Mutations in a minibinder designed against a Kineococcus polyketide cyclase/dehydrase

The target is a polyketide cyclase/dehydrase from Kineococcus, possibly a single domain of the protein.

Target sequence: MSGRVRHVFDVLTDWPRQTAWVPATVVARPEGGPVGVVGERFVGTTTLGPWVLVDPMEVVARQTPDDDRPGRVSIVKTGDVFGGTVEMVVAPAGTTGGRVRIEWTEHLVVRPRGLALLAACGGALPGLVGRVAFEAVLRRARDDLHGPS

Starting binder sequence: MIRLFVEIKRNGDEVEITIKATMEFDFDDDDEPEVEITPELIEIDEDDDDLTIVRLRIKIKSNNEDEEYELFMVIIVSADGETIEIELEEID

In silico complex, binder last:
């Protein structure tokens, strides 16, 4: 049980893997920073036609799962387009074997510069794209967890 | 199972978006259906009431089905982005 929870947590917190999951987005770590610990930084860069959205993030809390504790990670967005926080919890689900629950809570703040860029991209498209793209990301992450060895 | 909740509200000159997602994986059932969701933009209209209307075709494919479902989604946004409504219409 804890091994599967740990595996899910490790895959989901390997931030550059999101490049394969998130459409039009490259996720990378800057050189020389800490990895797998509080203070880890990573940057999502999304290209929407001629526009490039840069979303730098930093891990501010992290708890690797074990038999007694769920996996937890807290992230803050540090850029001038987007702000806010992300929290993720990875835990066993139910009492029957084999299930893992992932809870993702994001409080996204779109700053005025971000609103101007998003309006230039066709108004409300980012709101819809975010919801549908996020669901697609989670399903692709699930497929990655089932497939890779 | 994937559950998704999205809430959008205005806070001054910023927009706050709350996203809550819950996903459960069942590792004892390796044959769990894979679901792929592909949004396709059909059009963006702006009308006389300062509303932006975005129409999308959303294709949903499952490895358990021979055919692809199509849903049409209409999003209606006020000019200041403060109000966003989402409607889903399944054709098949």
């Amino acid at each position: 049980m804890s091994g599967r929870v740990r595996h899910v947590f490790d895959v989901l917190t390997d931030w550059p893997r999101q490049t394969a999951w998130v459409p039009a987005t490259v996720v990378a770590r800057p050189e020389g920073g800490p990895v797998g610990v509080v203070g880890e930084r990573f940057v999502g860069t999304t290209t929407l036609g001629p526009w490039v959205l840069v979303d730098p993030m930093e891990v501010v809390a992290r708890q690797t799962p074990d038999d007694d504790r769920p996996g937890r990670v807290s992230i803050v967005k540090t850029g001038d387009v987007f702000g806010g926080t992300v929290e993720m919890v990875v835990a066993p689900a139910g009492t029957t074997g084999g299930r893992v629950r992932i809870e993702w809570t994001e409080h996204l703040v779109v700053r005025p510069r971000g609103l101007a860029l998003l309006a230039a991209c066709g108004g409300a498209l980012p709101g819809l794209v975010g919801r549908v793209a996020f669901e697609a990301v989670l399903r692709r992450a699930r497929d990655d967890l089932h497939g890779p060895s | 199972m994937i559950r998704l909740f999205v809430e959008i509200k205005r806070n001054g000159d910023e927009v706050e978006i709350t996203i809550k997602a819950t996903m459960e994986f069942d590792f004892d059932d390796d044959d769990e259906p894979e679901v792929e969701i592909t949004p396709e933009l059909i059009e963006i209209d702006e009308d006389d009431d300062d509303l932006t209307i975005v129409r999308l075709r959303i294709k949903i494919k499952s490895n358990n089905e021979d055919e692809e479902y199509e849903l049409f989604m209409v999003i209606i946004v006020s000019a200041d982005g403060e109000t966003i409504e989402i409607e889903l219409e399944e054709i098949d």

All structures and effects on binding described here are computer predictions, not measurements.

The first design combines Phe27Leu and Pro39Phe. Binder Phe27, in a loop, lies against target Arg4, Val8, Val100, Leu145 and His146, while Pro39, in strand 3, touches target Val132. Predicted affinity increases, and both mutations are carried forward. Leu27 keeps target Arg4, Val8 and Leu145 and adds Arg142, leaving Val100 to binder Phe25. Phe39 still meets target Val132. The hydrophobic side chains may fit together better this way, but neither mutation can be credited alone.

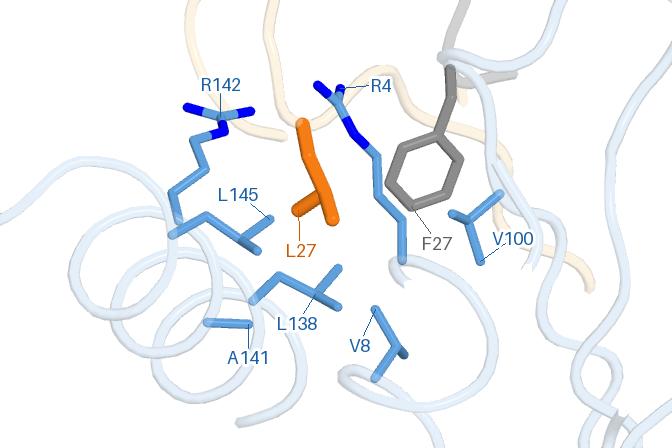
Phe27Leu near target Arg4, Val8, Val100 and Leu145, with the old binder laid onto the new pose (old side chain gray, new side chain orange, target residues blue). Throughout, dashed lines are the polar contacts of just the one model drawn; the discussion ignores those that don't recur across predictions.

Ile17Asp alters binder strand 2, where the isoleucine rests against target Leu108 and shares a backbone hydrogen bond with it. The modelled interaction gets much weaker, and the mutation is dropped. The binder can no longer be placed reliably on the target. Burying a charge beside leucine is probably costly, and aspartate is also a poor strand former.

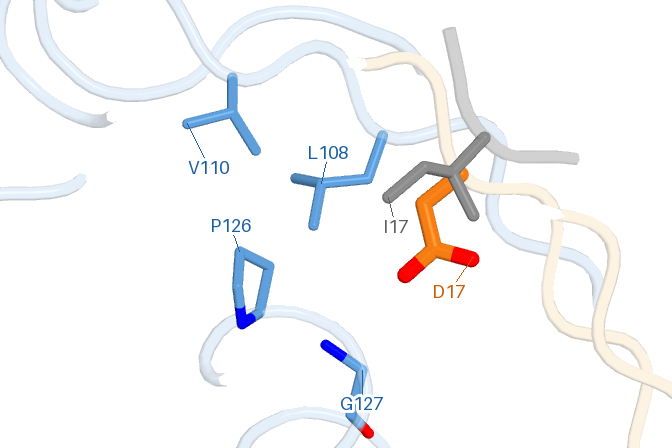
Ile17Asp with target Leu108, Val110, Pro126 and Gly127.

Thr83Leu changes a binder loop residue that has no consistent contact with the target. The predicted effect is positive, making this the best design so far. Leu83 reaches target Pro112 and Leu115, binder Ile75 also meets Leu115, and binder Val35 gains a backbone hydrogen bond to target Val132. The longer, nonpolar side chain likely helps cover a hydrophobic patch that threonine leaves open.

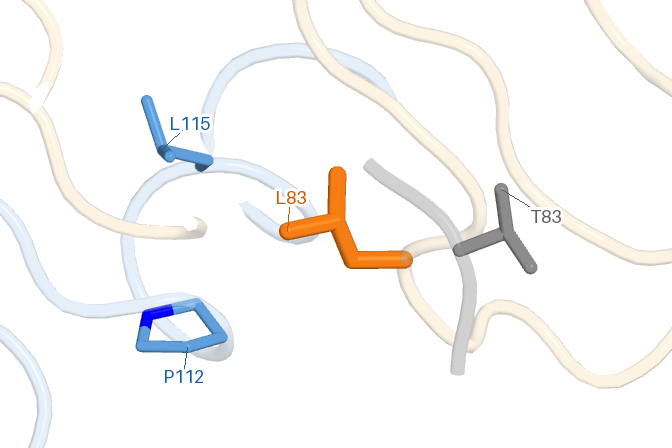
Thr83Leu with target Pro112 and Leu115, the old binder laid onto the new pose.

Glu32Pro and Glu36Thr are introduced together. In a binder loop, Glu32 touches target Glu135 and forms salt bridges with Arg139 and Arg142; in strand 3, Glu36 only grazes target Val129, Gly130 and Arg131. This design is expected to be a stronger binder, so both mutations stay. Pro32 sits against target Leu138 and Arg139, Thr36 makes no lasting contact, and binder Asp30 pairs with target Arg99. Nonpolar packing and a stiffer loop may outweigh the lost salt bridges, though Thr36 could also contribute by favoring a strand.

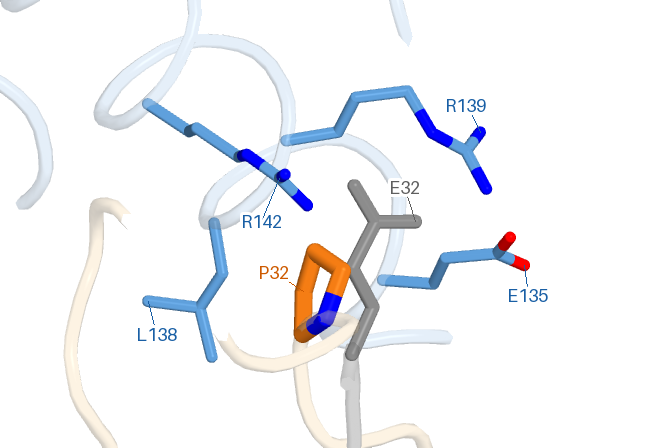
Glu32Pro with target Glu135, Leu138, Arg139 and Arg142.

Glu24Asp shortens an acidic side chain in strand 2. Binder Glu24 contacts target Ala93, hydrogen-bonds to Arg99 through backbone and forms a salt bridge with Arg101. Predicted affinity is essentially unchanged, and Glu24 is retained. Asp24 loses target Ala93 but preserves the links to both arginines, suggesting that side-chain length matters little here.

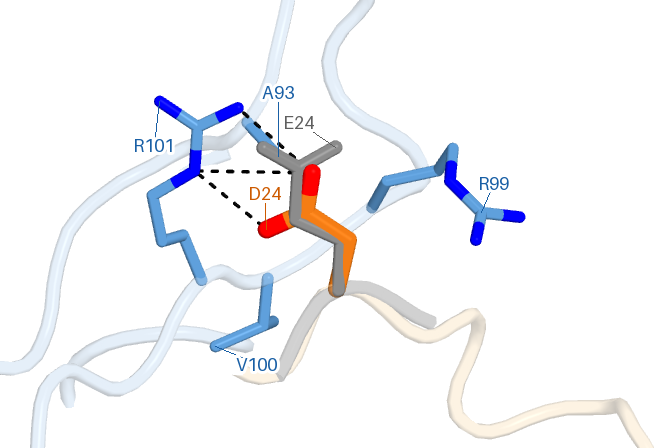
Glu24Asp with target Ala93, Arg99, Val100 and Arg101.

Leu83Tyr replaces the binder leucine that covers target Pro112 and Leu115. The mutation is expected to reduce affinity and is not kept. Tyr83 fails to settle against the target, and its binder neighbor Ile84 takes over the patch. The bulky, polar-tipped ring may fit poorly enough to shift the loop.

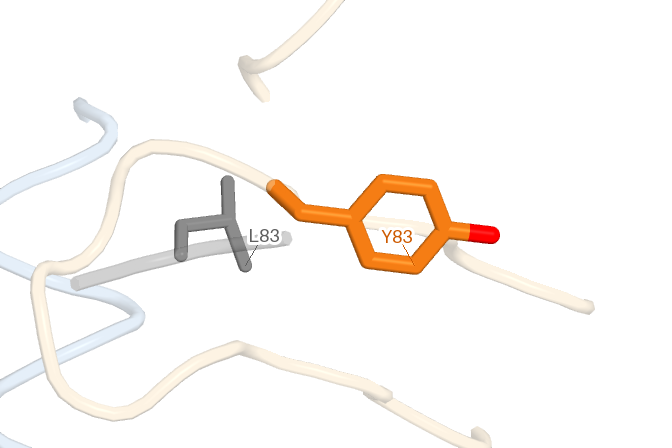
Leu83Tyr, with the old binder laid onto the new pose and no target residue near enough to be drawn.

In binder strand 3, Leu41Met changes a side chain that lies against target Gly122. The predicted effect is neutral, so leucine remains. Met41 makes the same contact, and binder Glu34 gains a salt bridge with target Arg131. Either nonpolar side chain seems able to cover the glycine.

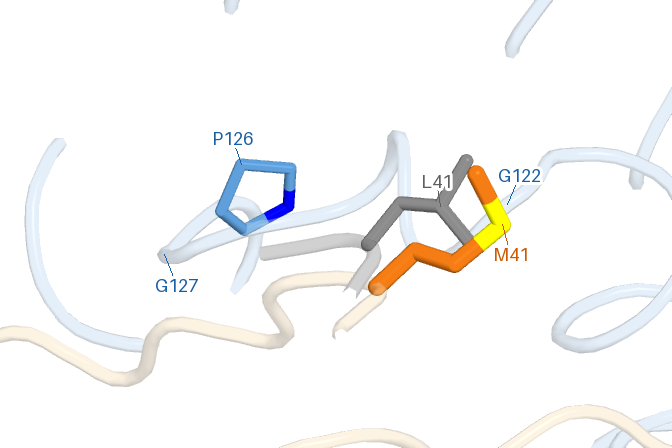
Leu41Met with target Gly122, Pro126 and Gly127.

Another design pairs Ile19Glu with Asp28Gly. Binder Ile19, in strand 2, is hydrogen-bonded backbone to backbone with target Glu106, and the loop residue Asp28 makes a salt bridge with target Arg4 and a hydrogen bond to His146. Predicted affinity decreases, and both mutations are discarded. Glu19 keeps the backbone bond but brings its negative charge near target Glu106, while Gly28 gives up the aspartate's interactions and merely brushes target Arg142. Repulsion, lost polar contacts or both could be responsible.

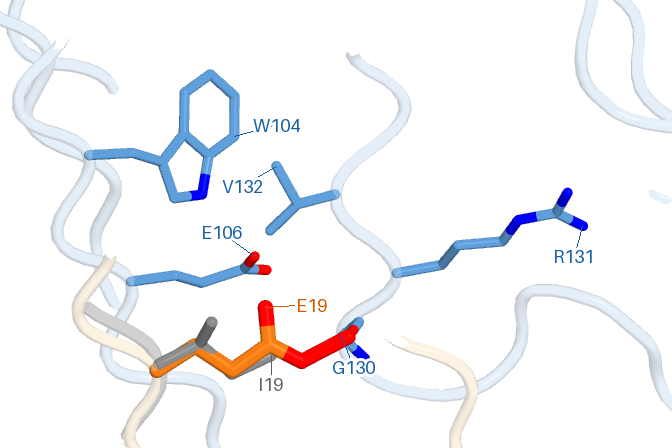
Ile19Glu with target Trp104, Glu106, Arg131 and Val132.

Val15Leu is combined with Glu34Lys. Binder Val15, in strand 2, touches target Leu115 and pairs its backbone with Val110; Glu34, in strand 3, sits against the similarly charged target Glu135. The modelled interaction is about as strong as in the best design so far, and neither mutation is adopted. Leu15 adds side-chain contact with target Val110, and Lys34 forms a salt bridge with Glu135. Both look favorable, so the contacts do not explain the lack of gain.

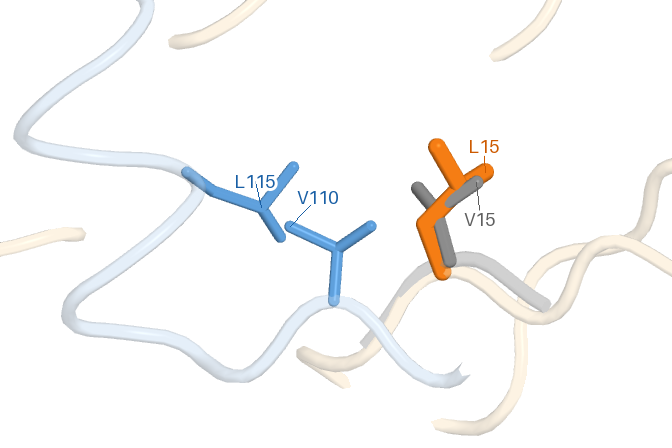
Val15Leu with target Val110 and Leu115.

Lys20Ile affects a strand 2 residue that leans on target Thr105. Affinity is expected to stay about the same, and the lysine is kept. Ile20 only skims target Glu103, Trp104 and Thr105, so a branched hydrophobic side chain apparently finds little to bury here.

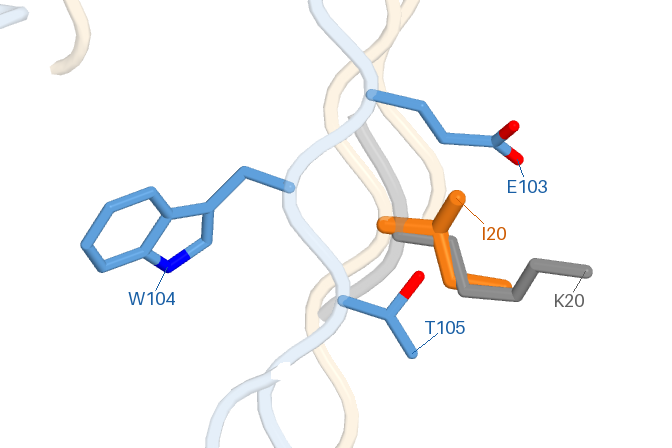
Lys20Ile with target Glu103, Trp104 and Thr105.

Glu14Asn is tested with Pro32Glu, which restores the starting residue. Binder Glu14, in strand 2, contacts target Val109, Arg111 and Pro112, forming a salt bridge with the arginine, and Pro32 rests on target Leu138 and Arg139. The predicted effect is negative, and the pair is set aside. Asn14 holds on to target Val109 alone, binder Asp13 loses target Pro112, and Glu32 trades the proline's packing for a salt bridge with target Arg142. The result fits a preference for Pro32, but losing the charge at position 14 could equally explain it.

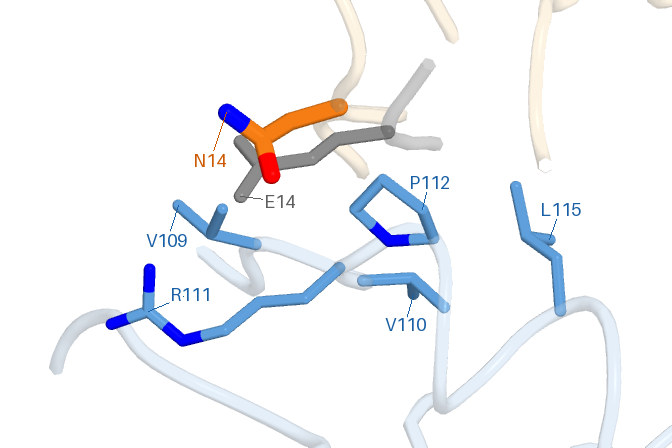
Glu14Asn with target Val109, Arg111 and Pro112.

Lys20Ser puts a small polar residue in place of the binder lysine that touches target Thr105. Predicted affinity hardly moves, and Lys20 again stays. Ser20 makes only glancing contact with target Trp104 and Thr105. With lysine, isoleucine and serine faring alike, this side chain probably contributes little.

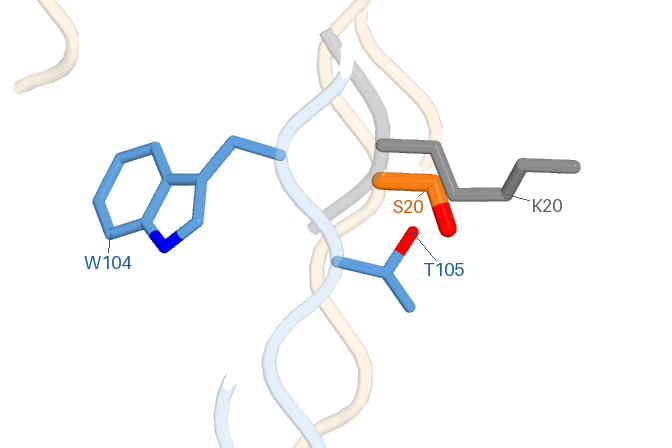
Lys20Ser with target Trp104 and Thr105.

Ile17Trp and Pro33Asn are made together. Binder Ile17 meets target Leu108 through both backbone and side chain, and the loop residue Pro33 lies against target Leu138. The design is expected to be a weaker binder and is not pursued. Trp17 keeps the same links to target Leu108, whereas Asn33 touches Phe134 instead of Leu138. The large ring may crowd the interface, or the loop may suffer without its proline; the two effects cannot be separated.

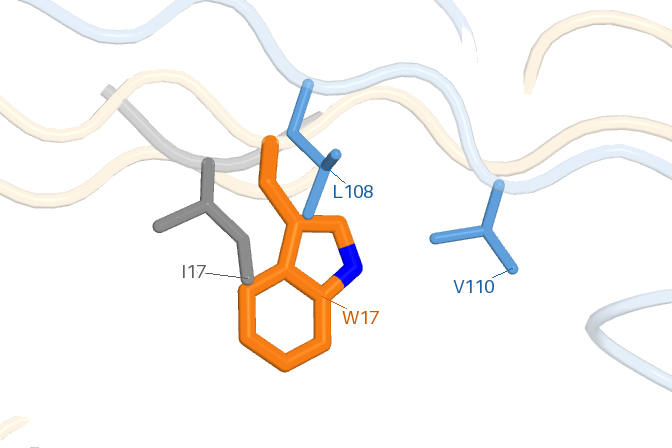
Ile17Trp with target Leu108 and Val110.

Ile37Leu moves the branch point of a strand 3 side chain that contacts target Val132. The modelled interaction gets stronger, and this becomes the best design so far. Leu37 no longer rests on target Val132 and makes only faint contact with Leu108. The contacts do not account for the gain, which may reflect a subtler improvement in fit.

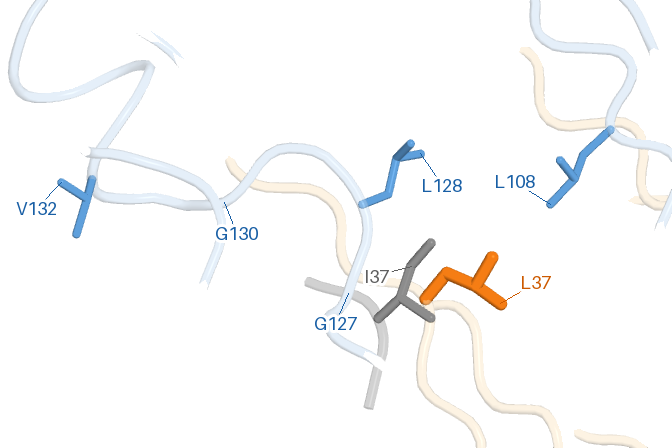
Ile37Leu with target Leu108, Leu128 and Val132.

Thr22Asp is paired with Asp26Ser. Both binder residues touch the target only lightly, Thr22 in strand 2 near Arg101, Ile102 and Glu103, and Asp26 in the following loop near Arg4, Gly98 and Arg99. No appreciable change in affinity is predicted, and neither mutation is kept. Asp22 forms a salt bridge with target Arg101 but also approaches Glu103, binder Glu24 switches from target Arg101 to Arg99, and Ser26 stays marginal. Attraction and repulsion may roughly cancel.

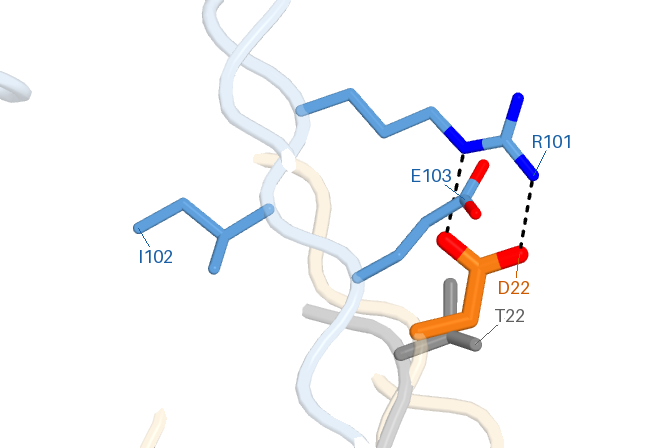
Thr22Asp with target Arg101, Ile102 and Glu103.

Val15Ile and Val54Ile enlarge binder valines that face helical parts of the target, Val15 at Leu115 and Val54, in strand 4, at Ala119. Together they are expected to reduce affinity, and both are dropped. Each isoleucine keeps the valine's partners without adding any, and binder Ile75 loses target Leu115. Extra bulk at either position may disturb the packing.

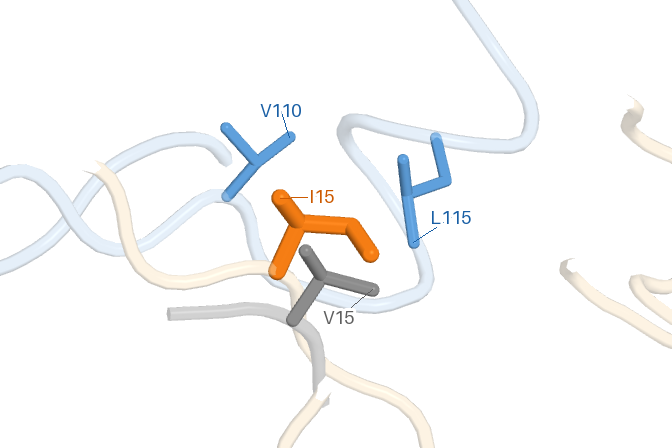
Val15Ile with target Val110 and Leu115.

Asp13Lys, Val15Leu and Val54Thr are combined in one design. The binder loop residue Asp13 touches target Pro112, Val15 meets target Val110 through its backbone and Leu115 through its side chain, and Val54 rests on target Ala119. Predicted affinity increases, and all three mutations are kept. Lys13 only brushes target Val110 through Pro112 and Leu115, Leu15 again adds packing against Val110, and Thr54 stays on Ala119. Binder Thr36 gains target Arg131, while Thr18 loses target His107. Leu15 may help, but it brought no gain alongside Glu34Lys, so the credit belongs to the combination.

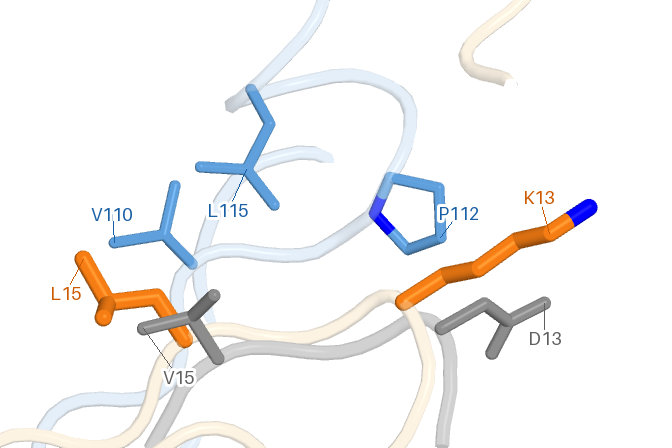
Val15Leu and Asp13Lys with target Val110, Pro112 and Leu115.

This last design is the best overall. It carries Asp13Lys, Val15Leu, Phe27Leu, Glu32Pro, Glu36Thr, Ile37Leu, Pro39Phe, Val54Thr and Thr83Leu, has a confidently modelled interface, and is expected to be a much stronger binder than the starting design.

Final binder sequence: MIRLFVEIKRNGKELEITIKATMEFDLDDDDPPEVTLTFELIEIDEDDDDLTITRLRIKIKSNNEDEEYELFMVIIVSADGELIEIELEEID

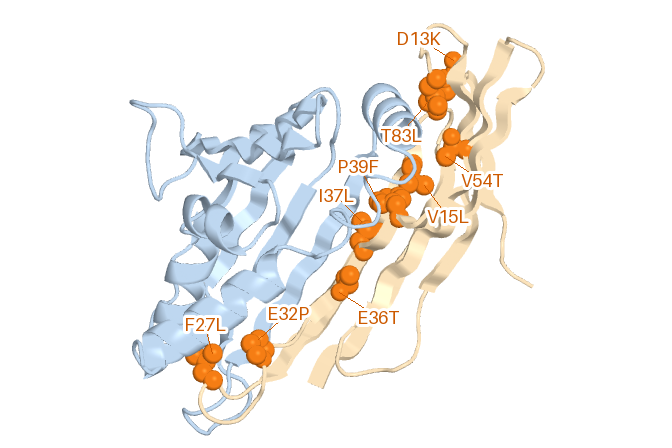
The final complex, with the target in pale blue, the binder in pale orange and side chains that differ from the start as orange spheres.

Overall, the predictions favor a binder that pairs a strand with target residues Val100 to Val110, through the backbone at binder positions 15, 17, 19, 21, 23 and 25, and flanks it with nonpolar packing. Medium-sized aliphatic side chains recur: Ile17 against target Leu108, Leu83 against target Pro112 and Leu115, and leucine at position 37. Binder Leu15, Leu27, Pro32 and Phe39 also belong to the favored design, though each arrived with other mutations. Acidic residues at binder positions 14, 24 and 28 complement target Arg111, Arg101 and Arg4, and appear worth keeping. Position 20 tolerates varied side chains, position 24 accepts either acid, and position 41 takes leucine or methionine.

The predictions most clearly disfavor aspartate at binder position 17, followed by tyrosine at 83. On the weaker evidence of paired mutations, they also argue against an acid at 19 beside target Glu106, tryptophan at 17, isoleucine at both 15 and 54, and removal of the acids at 14 and 28 or the prolines at 32 and 33. Designs that add a salt bridge at position 22 or 34 bring no predicted gain, so well-fitted nonpolar contact looks the more promising route on this target.